Engineer: Which surface does the nanobody cover on our target, an HTH cro/C1-type domain-containing protein from Hyphomicrobiales? Here are the sequences.

Target: MLTTGYQLAAARALIGMDQATLATLANVSADTIQSLEASKHEAIGGPVQSVKAVQTALEKEGVEFLNHGQPGVRLKNGAEGSGSITVEELTSENDE

Starting nanobody: QVQLVESGGGSVQAGGSLRLSCAASGSFLYIRVMGWYRQAPGKQRELVAAITSRGMPAYADFVKGRFTISRDNAKNTVYLQMNSLKPEDTAVYYCKASVRLIDTGRGYEDYWGQGTQVTVSS

Predicted starting complex, target first:
């Protein structure tokens, strides 16, 4: 479940996607993405429909949201479709 | 280093078509997102279309079905088919790619082409 601004920023970084592209895929404004990410370590406070649309767009690109005790993100195994992409788990918002 | 080379720009009359291409070359592991941005004189650069490595396209609202983005992952090349061109489409079109470099555990770096001019006369 997408719950924090850092989790969102980390998900975008995992798939090399800028905010404008994600906004377009999720059918929300770029300002909406900016506002959601501004929550940083705090809970995302945006409209439920917008948060769900953003989460769905990222999940379609192979992002998995982890919420078993701690917010996190990873790429699903084989999610890039190439079969040769190294899966990296981002357990900190500052990892790149 | 990574280089993006655009081609296919030019001048056409309103209602015409152009096909842009952008090929990526250099040292990298893979390219995740490729896309096209444009900048008209006196305006800010704006997203036109992007496509993920999984083939999921994103189109700006002003495209309205007139443009089609595609990519060939084997050639690291992205294409923009532009149909029903309008004078408002006149701009420099820039290719952008989010590139995973050869260093392990690192994120993506954004690379831009030098731009190709598209001019649509009425």
């Amino acid at each position: 479940m997408l719950t924090t601004g850092y989790q969102l920023a980390a998900a975008r970084a995992l798939i090399g996607m800028d905010q404008a592209t994600l906004a377009t895929l999720a059918n929300v404004s770029a300002d909406t993405i900016q506002s959601l990410e501004a929550s940083k370590h705090e809970a995302i406070g945006g409209p439920v429909q917008s948060v769900k649309a953003v989460q769905t767009a990222l999940e379609k690109e192979g992002v998995e949201f982890l919420n078993h005790g701690q917010p996190g993100v990873r790429l699903k195994n084989g999610a890039e479709g190439s079969g040769s992409i190294t899966v990296e788990e981002l357990t900190s918002e500052n990892d790149e | 280093q990574v280089q993006l080379v655009e081609s296919g720009g030019g001048s056409v009359q309103a209602g015409g078509s152009l096909r842009l291409s952008c090929a990526a070359s250099g040292s990298f592991l893979y390219i995740r997102v490729m896309g096209w941005y444009r900048q008209a004189p006196g305006k800010q650069r704006e997203l036109v279309a992007a496509i993920t490595s999984r083939g999921m396209p994103a189109y700006a609202d002003f495209v309205k079905g007139r443009f089609t983005i595609s990519r060939d992952n084997a050639k690291n090349t992205v294409y923009l088919q532009m149909n029903s061109l309008k004078p408002e489409d006149t701009a420099v079109y820039y290719c952008k790619a989010s590139v995973r470099l050869i260093d392990t555990g690192r994120g993506y770096e954004d690379y831009w082409g030098q731009g190709t001019q598209v001019t649509v006369s009425s």

Analyst: Mainly two short helices, the loop joining them and the end of a later helix. Every structure and outcome here is a computed prediction, with no experimental check. Numbering is sequential along each chain, without an antibody scheme.

The binder's V33, L47, A50 and A58 rest on the target's M17, A20, T21 and T24/L25, respectively. Binder Y37 and K96 engage target D18, while S98 and Y108 cover the target's I15/G16 region. Binder R32, T52 and R54 gather around target E61.

Engineer: Each round changes the template, our best binder so far. Does R54I, in CDR2, retain less predicted affinity than the starting design?

Analyst: Yes, far less, so the template stays. R54 hydrogen-bonds to the backbone of target K60 and lies against target E61. Isoleucine's side chain cannot make that bond, and the variant has no reliable placement. In this template, the bond may help hold CDR2.

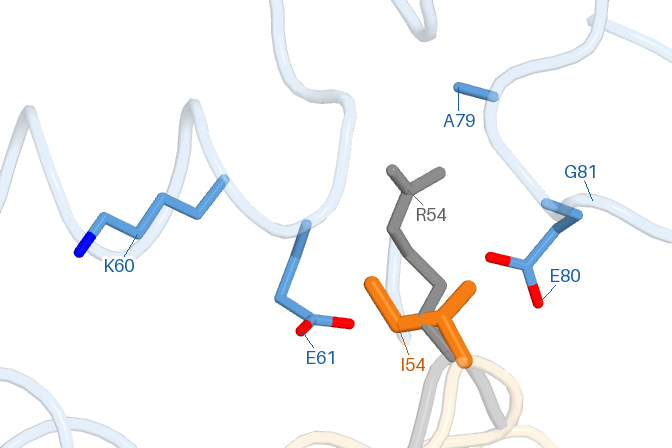
R54I overlaid on the earlier pose near target K60 and E61, with the old side chain gray, the new one orange and target residues blue. In every panel, a dashed line is a polar contact in that particular model; the text follows the consensus of the predictions, so the two can differ.

Engineer: Which way does R100Y, in CDR3, move predicted binding?

Analyst: Neither way appreciably, and it is not kept. The pose shifts, but neither arginine nor tyrosine holds a consistent contact with the target.

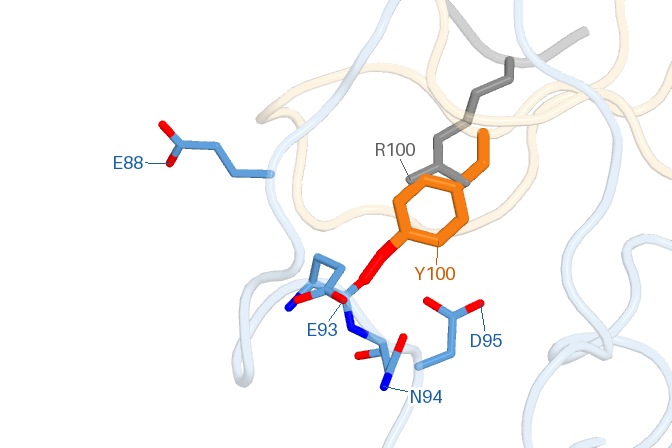
R100Y with target E88, E93, N94 and D95.

Engineer: Do R32Y and V33A in CDR1, with T52V in CDR2, sacrifice predicted strength?

Analyst: Yes, a great deal, and we discard them. In the template, R32 touches target I15 and E80 and bonds to the backbone of target E61. T52 also hydrogen-bonds to that glutamate, and V33 covers target M17. The variant has no dependable pose. Losing a positive charge, a hydroxyl or nonpolar bulk could each matter, but their effects cannot be separated.

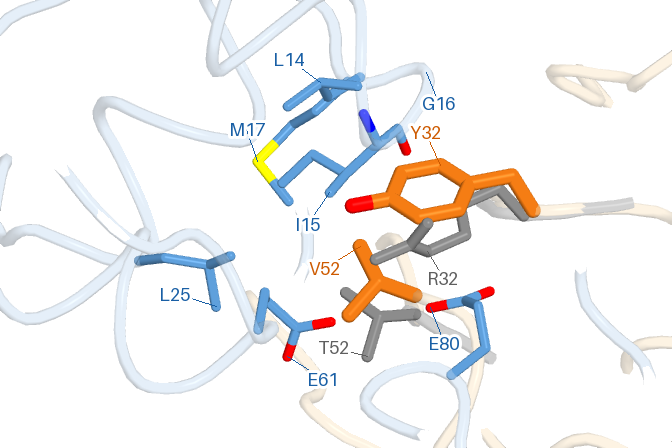
R32Y and T52V overlaid on the earlier pose, with target I15, M17, E61 and E80.

Engineer: With R106S, G107S and Y108E in CDR3, does the binder retain less modelled affinity?

Analyst: Yes, much less, so the template stands. R106 only grazes target E96 and G107 has no regular partner, but Y108 rests on target I15 and G16. The variant cannot be placed with confidence. A carboxylate on that nonpolar patch is a plausible cause, though removing glycine's flexibility could contribute.

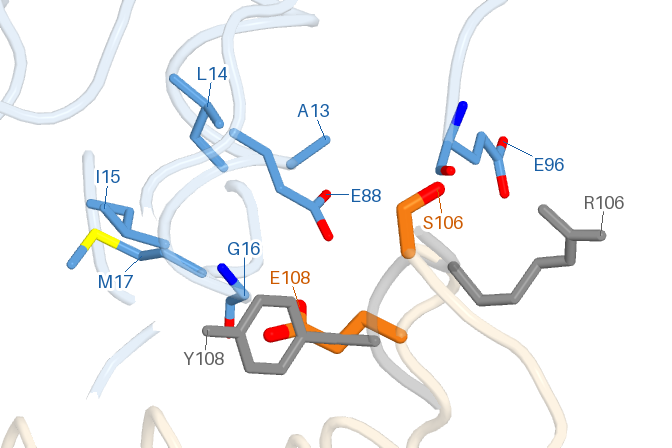
Y108E and R106S overlaid on the earlier pose, with target I15, G16 and E96.

Engineer: In which direction does P57E, in CDR2, take predicted binding?

Analyst: Upward, and this becomes the template. Both proline and glutamate merely brush target L25. The gains lie elsewhere: binder R32 forms a salt bridge with target E61, and binder M56 settles against target L25 and K60. Removing proline's backbone constraint may let the loop sit better.

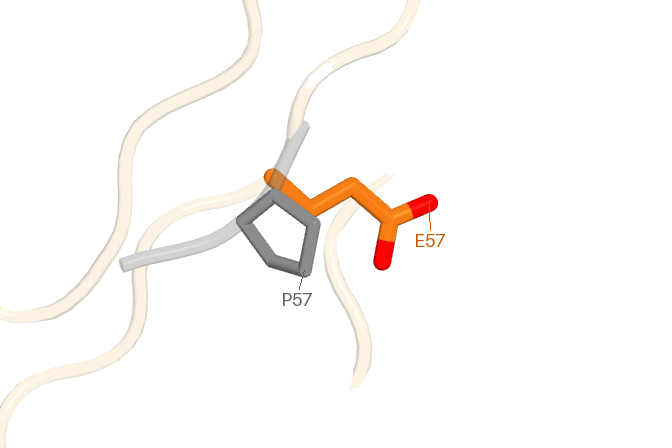
P57E, with no target residue close enough to be drawn.

Engineer: Is computed strength sacrificed by L29F and V33T in CDR1, plus Y108F?

Analyst: Yes, it falls, and they are dropped. F108 keeps tyrosine's contacts with target I15 and G16. F29 skims target G83 to I85, where leucine had no lasting contact, and binder Y30 gains target G83. However, T33 loses valine's packing on target M17 and only grazes I15 and G16. A polar hydroxyl may suit that methionine poorly, although V33T is not isolated here.

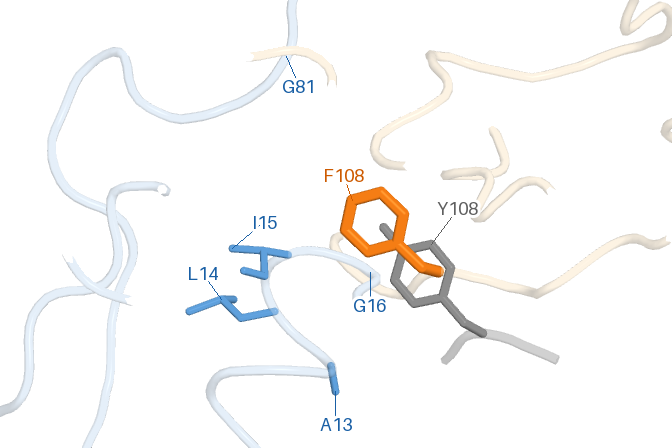
Y108F with target L14, I15 and G16.

Engineer: Do M56S in CDR2 and G107L in CDR3 leave less predicted affinity?

Analyst: No, the binder holds more, and both enter the template. M56 lies against target L25, K60 and E61, whereas the small serine hydrogen-bonds to E61. Position 107 has no settled contact before or after. Binder R100 gains a salt bridge and Y108 a hydrogen bond, both with target E80, while binder R32 loses its salt bridge to E61 and binder Y30 leaves target G81. The serine bond is an appealing explanation, but leucine might also reshape CDR3.

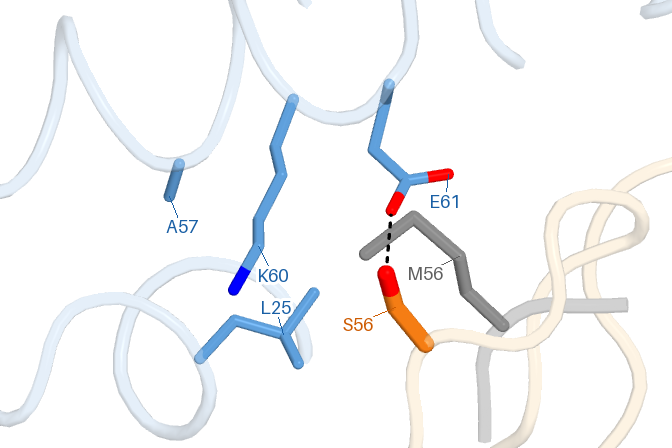
M56S with target L25, K60 and E61.

Engineer: What direction does the prediction take for R54Q?

Analyst: No real movement, so arginine stays. In this template R54 simply rests against target E61, without its original backbone bond, and glutamine does likewise. The positive charge appears dispensable here.

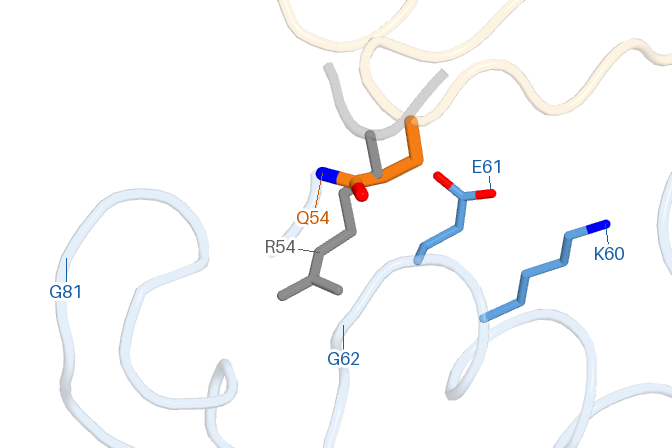
R54Q with target K60, E61 and G62.

Engineer: Does R54I, combined with I102L and D110A in CDR3, sacrifice expected strength?

Analyst: No, strength improves, and all three join the template. I54 packs against target K60 as well as E61, plausibly along their carbon-rich stems. Positions 102 and 110 have no stable target contact in either form, though indirect effects may deserve some credit. The contrast with round one suggests that context matters: CDR2 now has E57 and S56, and arginine no longer has a backbone bond to lose.

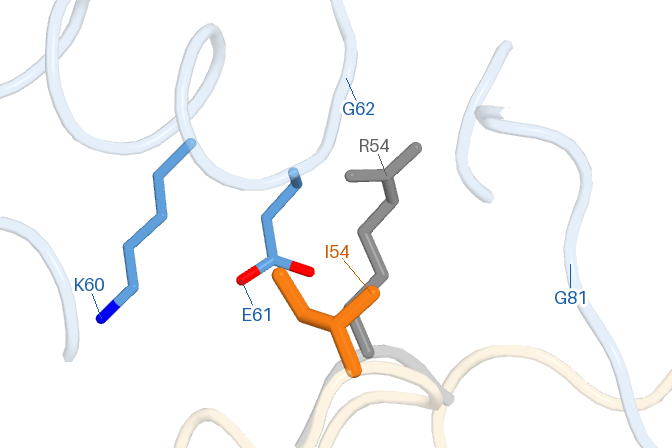
R54I with target K60, E61 and G62.

Engineer: Does a variant with L29I and Y108P retain less predicted affinity?

Analyst: No, about the same, and the template is unchanged. Position 29 stays free of regular contacts. Y108 covers target L14, I15 and G16, while proline reaches only G16. Binder L107 moves onto target L14, perhaps compensating.

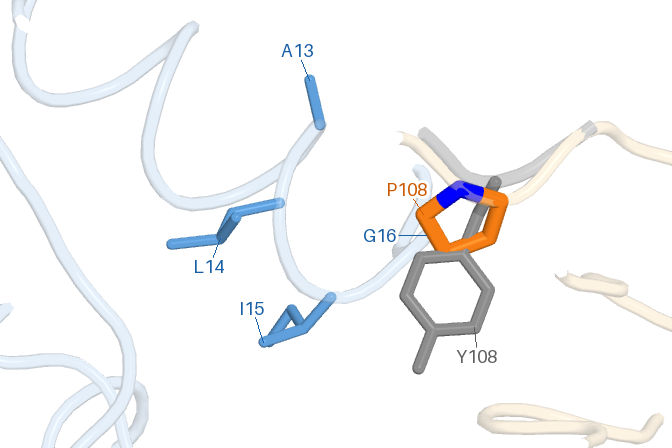
Y108P with target L14, I15 and G16, the old binder overlaid on the new pose.

Engineer: Which way does modelled binding go with L29N and I31F in CDR1 and S98E in CDR3?

Analyst: Sharply downward, so none is kept. L29 and I31 have no persistent target contacts, but S98 sits against target G16 and hydrogen-bonds to its backbone. No trustworthy pose emerges for the variant. Glutamate may crowd that spot and repel nearby target D18, though the CDR1 changes could also disturb their loop.

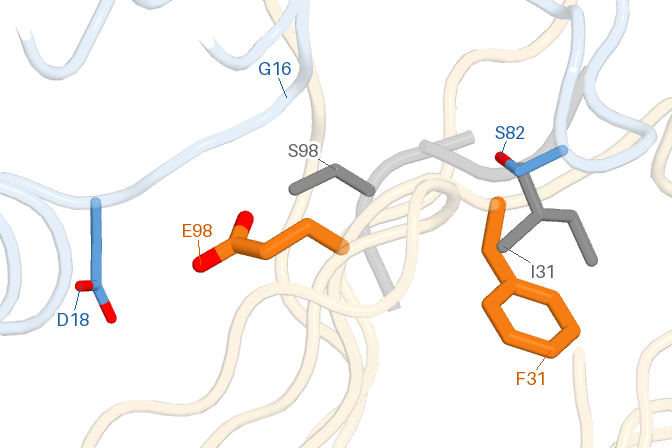
S98E and I31F with target G16, D18 and S82.

Engineer: Do I31V and R100L sacrifice predicted strength?

Analyst: No, it is roughly preserved, and we keep the template. Position 31 still has no regular partner. R100 by now only brushes target E80, and leucine rests on target G81 instead, apparently an even trade.

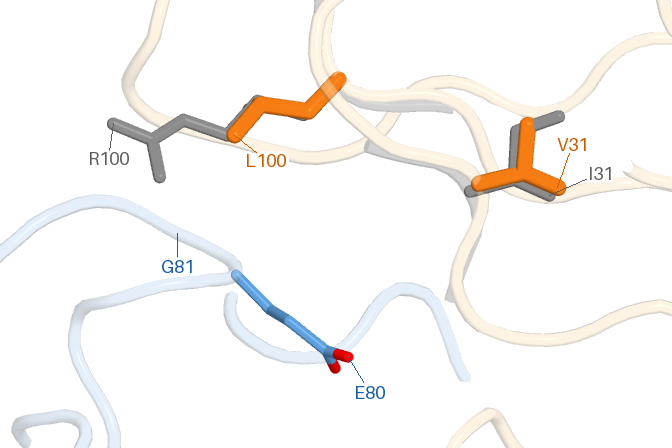
R100L and I31V with target E80 and G81, the old binder overlaid on the new pose.

Engineer: Is less computed affinity retained with R100L, R106E and Y108P together?

Analyst: No, much the same, and they are not adopted. L100 gives up the faint touch on target E80, and position 106 has no steady contact with either charge. P108 keeps target L14 and G16 but loses I15, while binder L107 gains L14. Binder R32 also loses its bond to target E61's backbone, so that bond seems expendable in this setting.

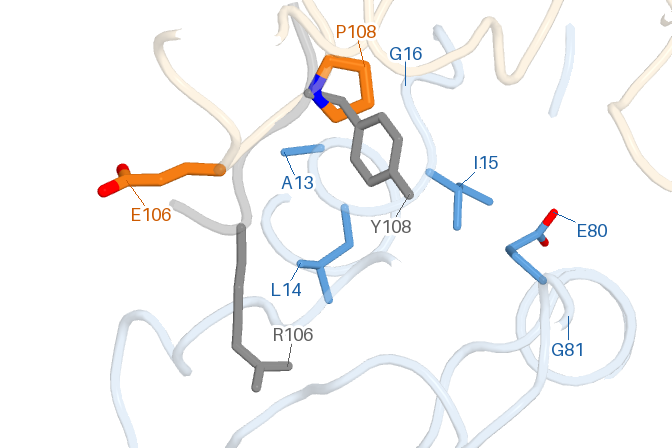
Y108P and R106E with target L14, I15, G16 and E80.

Engineer: For I31L with E57Y, what is the predicted direction?

Analyst: Steeply downward, and the template stays. I31 has no consistent target contact and E57 just grazes target L25, yet the variant lacks a credible pose. The contacts do not explain this, and either change could be responsible.

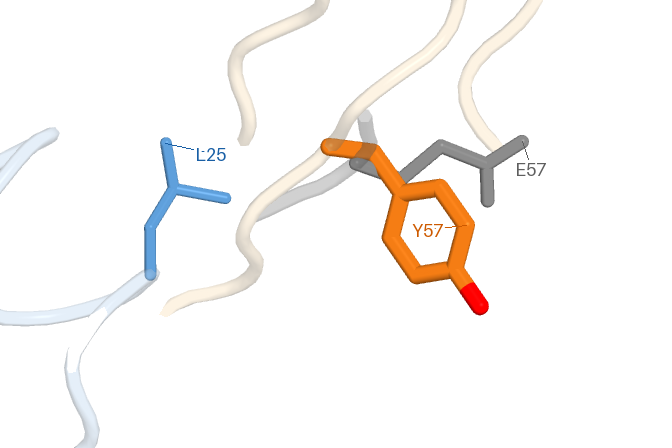
E57Y overlaid on the earlier pose, with target L25.

Engineer: Does Y108P alone sacrifice modelled strength?

Analyst: No, strength is about preserved, and tyrosine remains. Proline again keeps target G16 and lets go of L14 and I15, while binder L107 takes up L14. The aromatic ring seems unnecessary when a neighbor can share the covering.

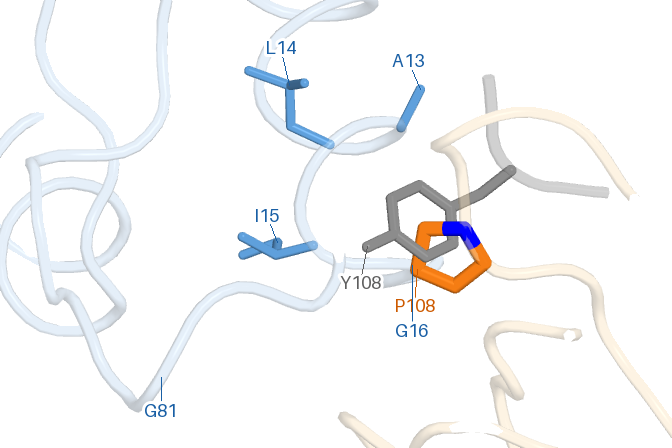
Y108P with target L14, I15 and G16.

Engineer: Does Y108I retain less expected affinity?

Analyst: No, it retains about as much, and is not carried forward. Isoleucine loses target L14 but still covers I15 and G16, which fits a patch that accepts several nonpolar shapes.

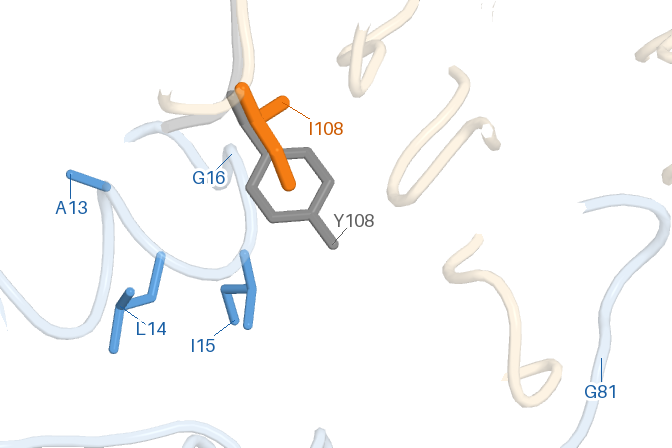
Y108I with target L14, I15 and G16.

Engineer: Where do L101D, R106E and Y108P, all in CDR3, move predicted binding?

Analyst: Essentially nowhere, so the template holds. Positions 101 and 106 make no lasting target contact before or after, probably explaining why acids are tolerated there. P108 keeps target L14 and G16 without I15, and binder L107 again reaches L14.

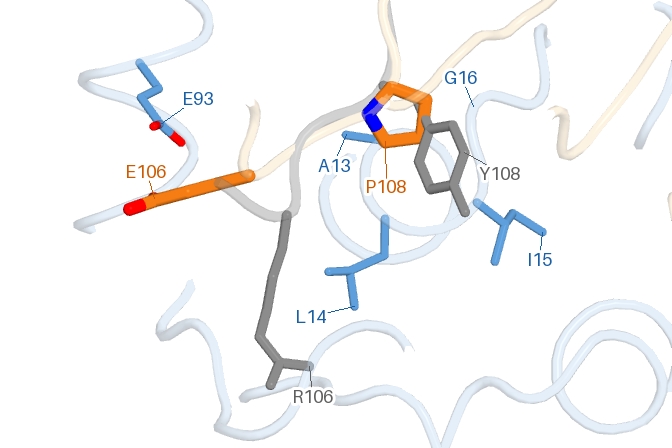
Y108P and R106E with target L14, I15 and G16, the old binder overlaid on the new pose.

Engineer: Which design comes out best overall?

Analyst: The template from round nine, carrying R54I, M56S, P57E, I102L, G107L and D110A. It is predicted to bind far better than the start, with moderate confidence in its interface.

Final nanobody: QVQLVESGGGSVQAGGSLRLSCAASGSFLYIRVMGWYRQAPGKQRELVAAITSIGSEAYADFVKGRFTISRDNAKNTVYLQMNSLKPEDTAVYYCKASVRLLDTGRLYEAYWGQGTQVTVSS

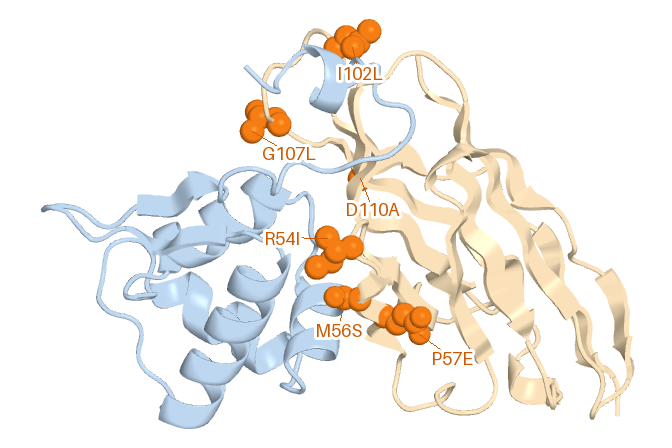
The final complex, with the target pale blue, the binder pale orange and side chains that differ from the start as orange spheres.

Engineer: What does this target want from a binder?

Analyst: The predictions favor polar partners around target E61, supplied by binder T52, S56 and R32, and around target D18, supplied by binder Y37 and K96. They favor a small hydrogen-bonding residue at binder 98, against target G16. Nonpolar V33, L47, A50 and A58 cover the target from M17 to L25. Several of these positions are never varied, so their case rests on contacts alone.

Binder 108 can cover the target's L14 to G16 patch with tyrosine, isoleucine or proline. Glutamate is favored over proline at binder 57, and isoleucine suits binder 54 in the final design, though not as a lone change to the start. Binder 100, 101 and 106 look permissive.

The predictions argue against acids at binder 98 or 108, a smaller or polar residue at 33, stripping the polar partners from target E61, and pairing I31L with E57Y. Each of those warnings comes from combined changes, so no single substitution is established as the cause.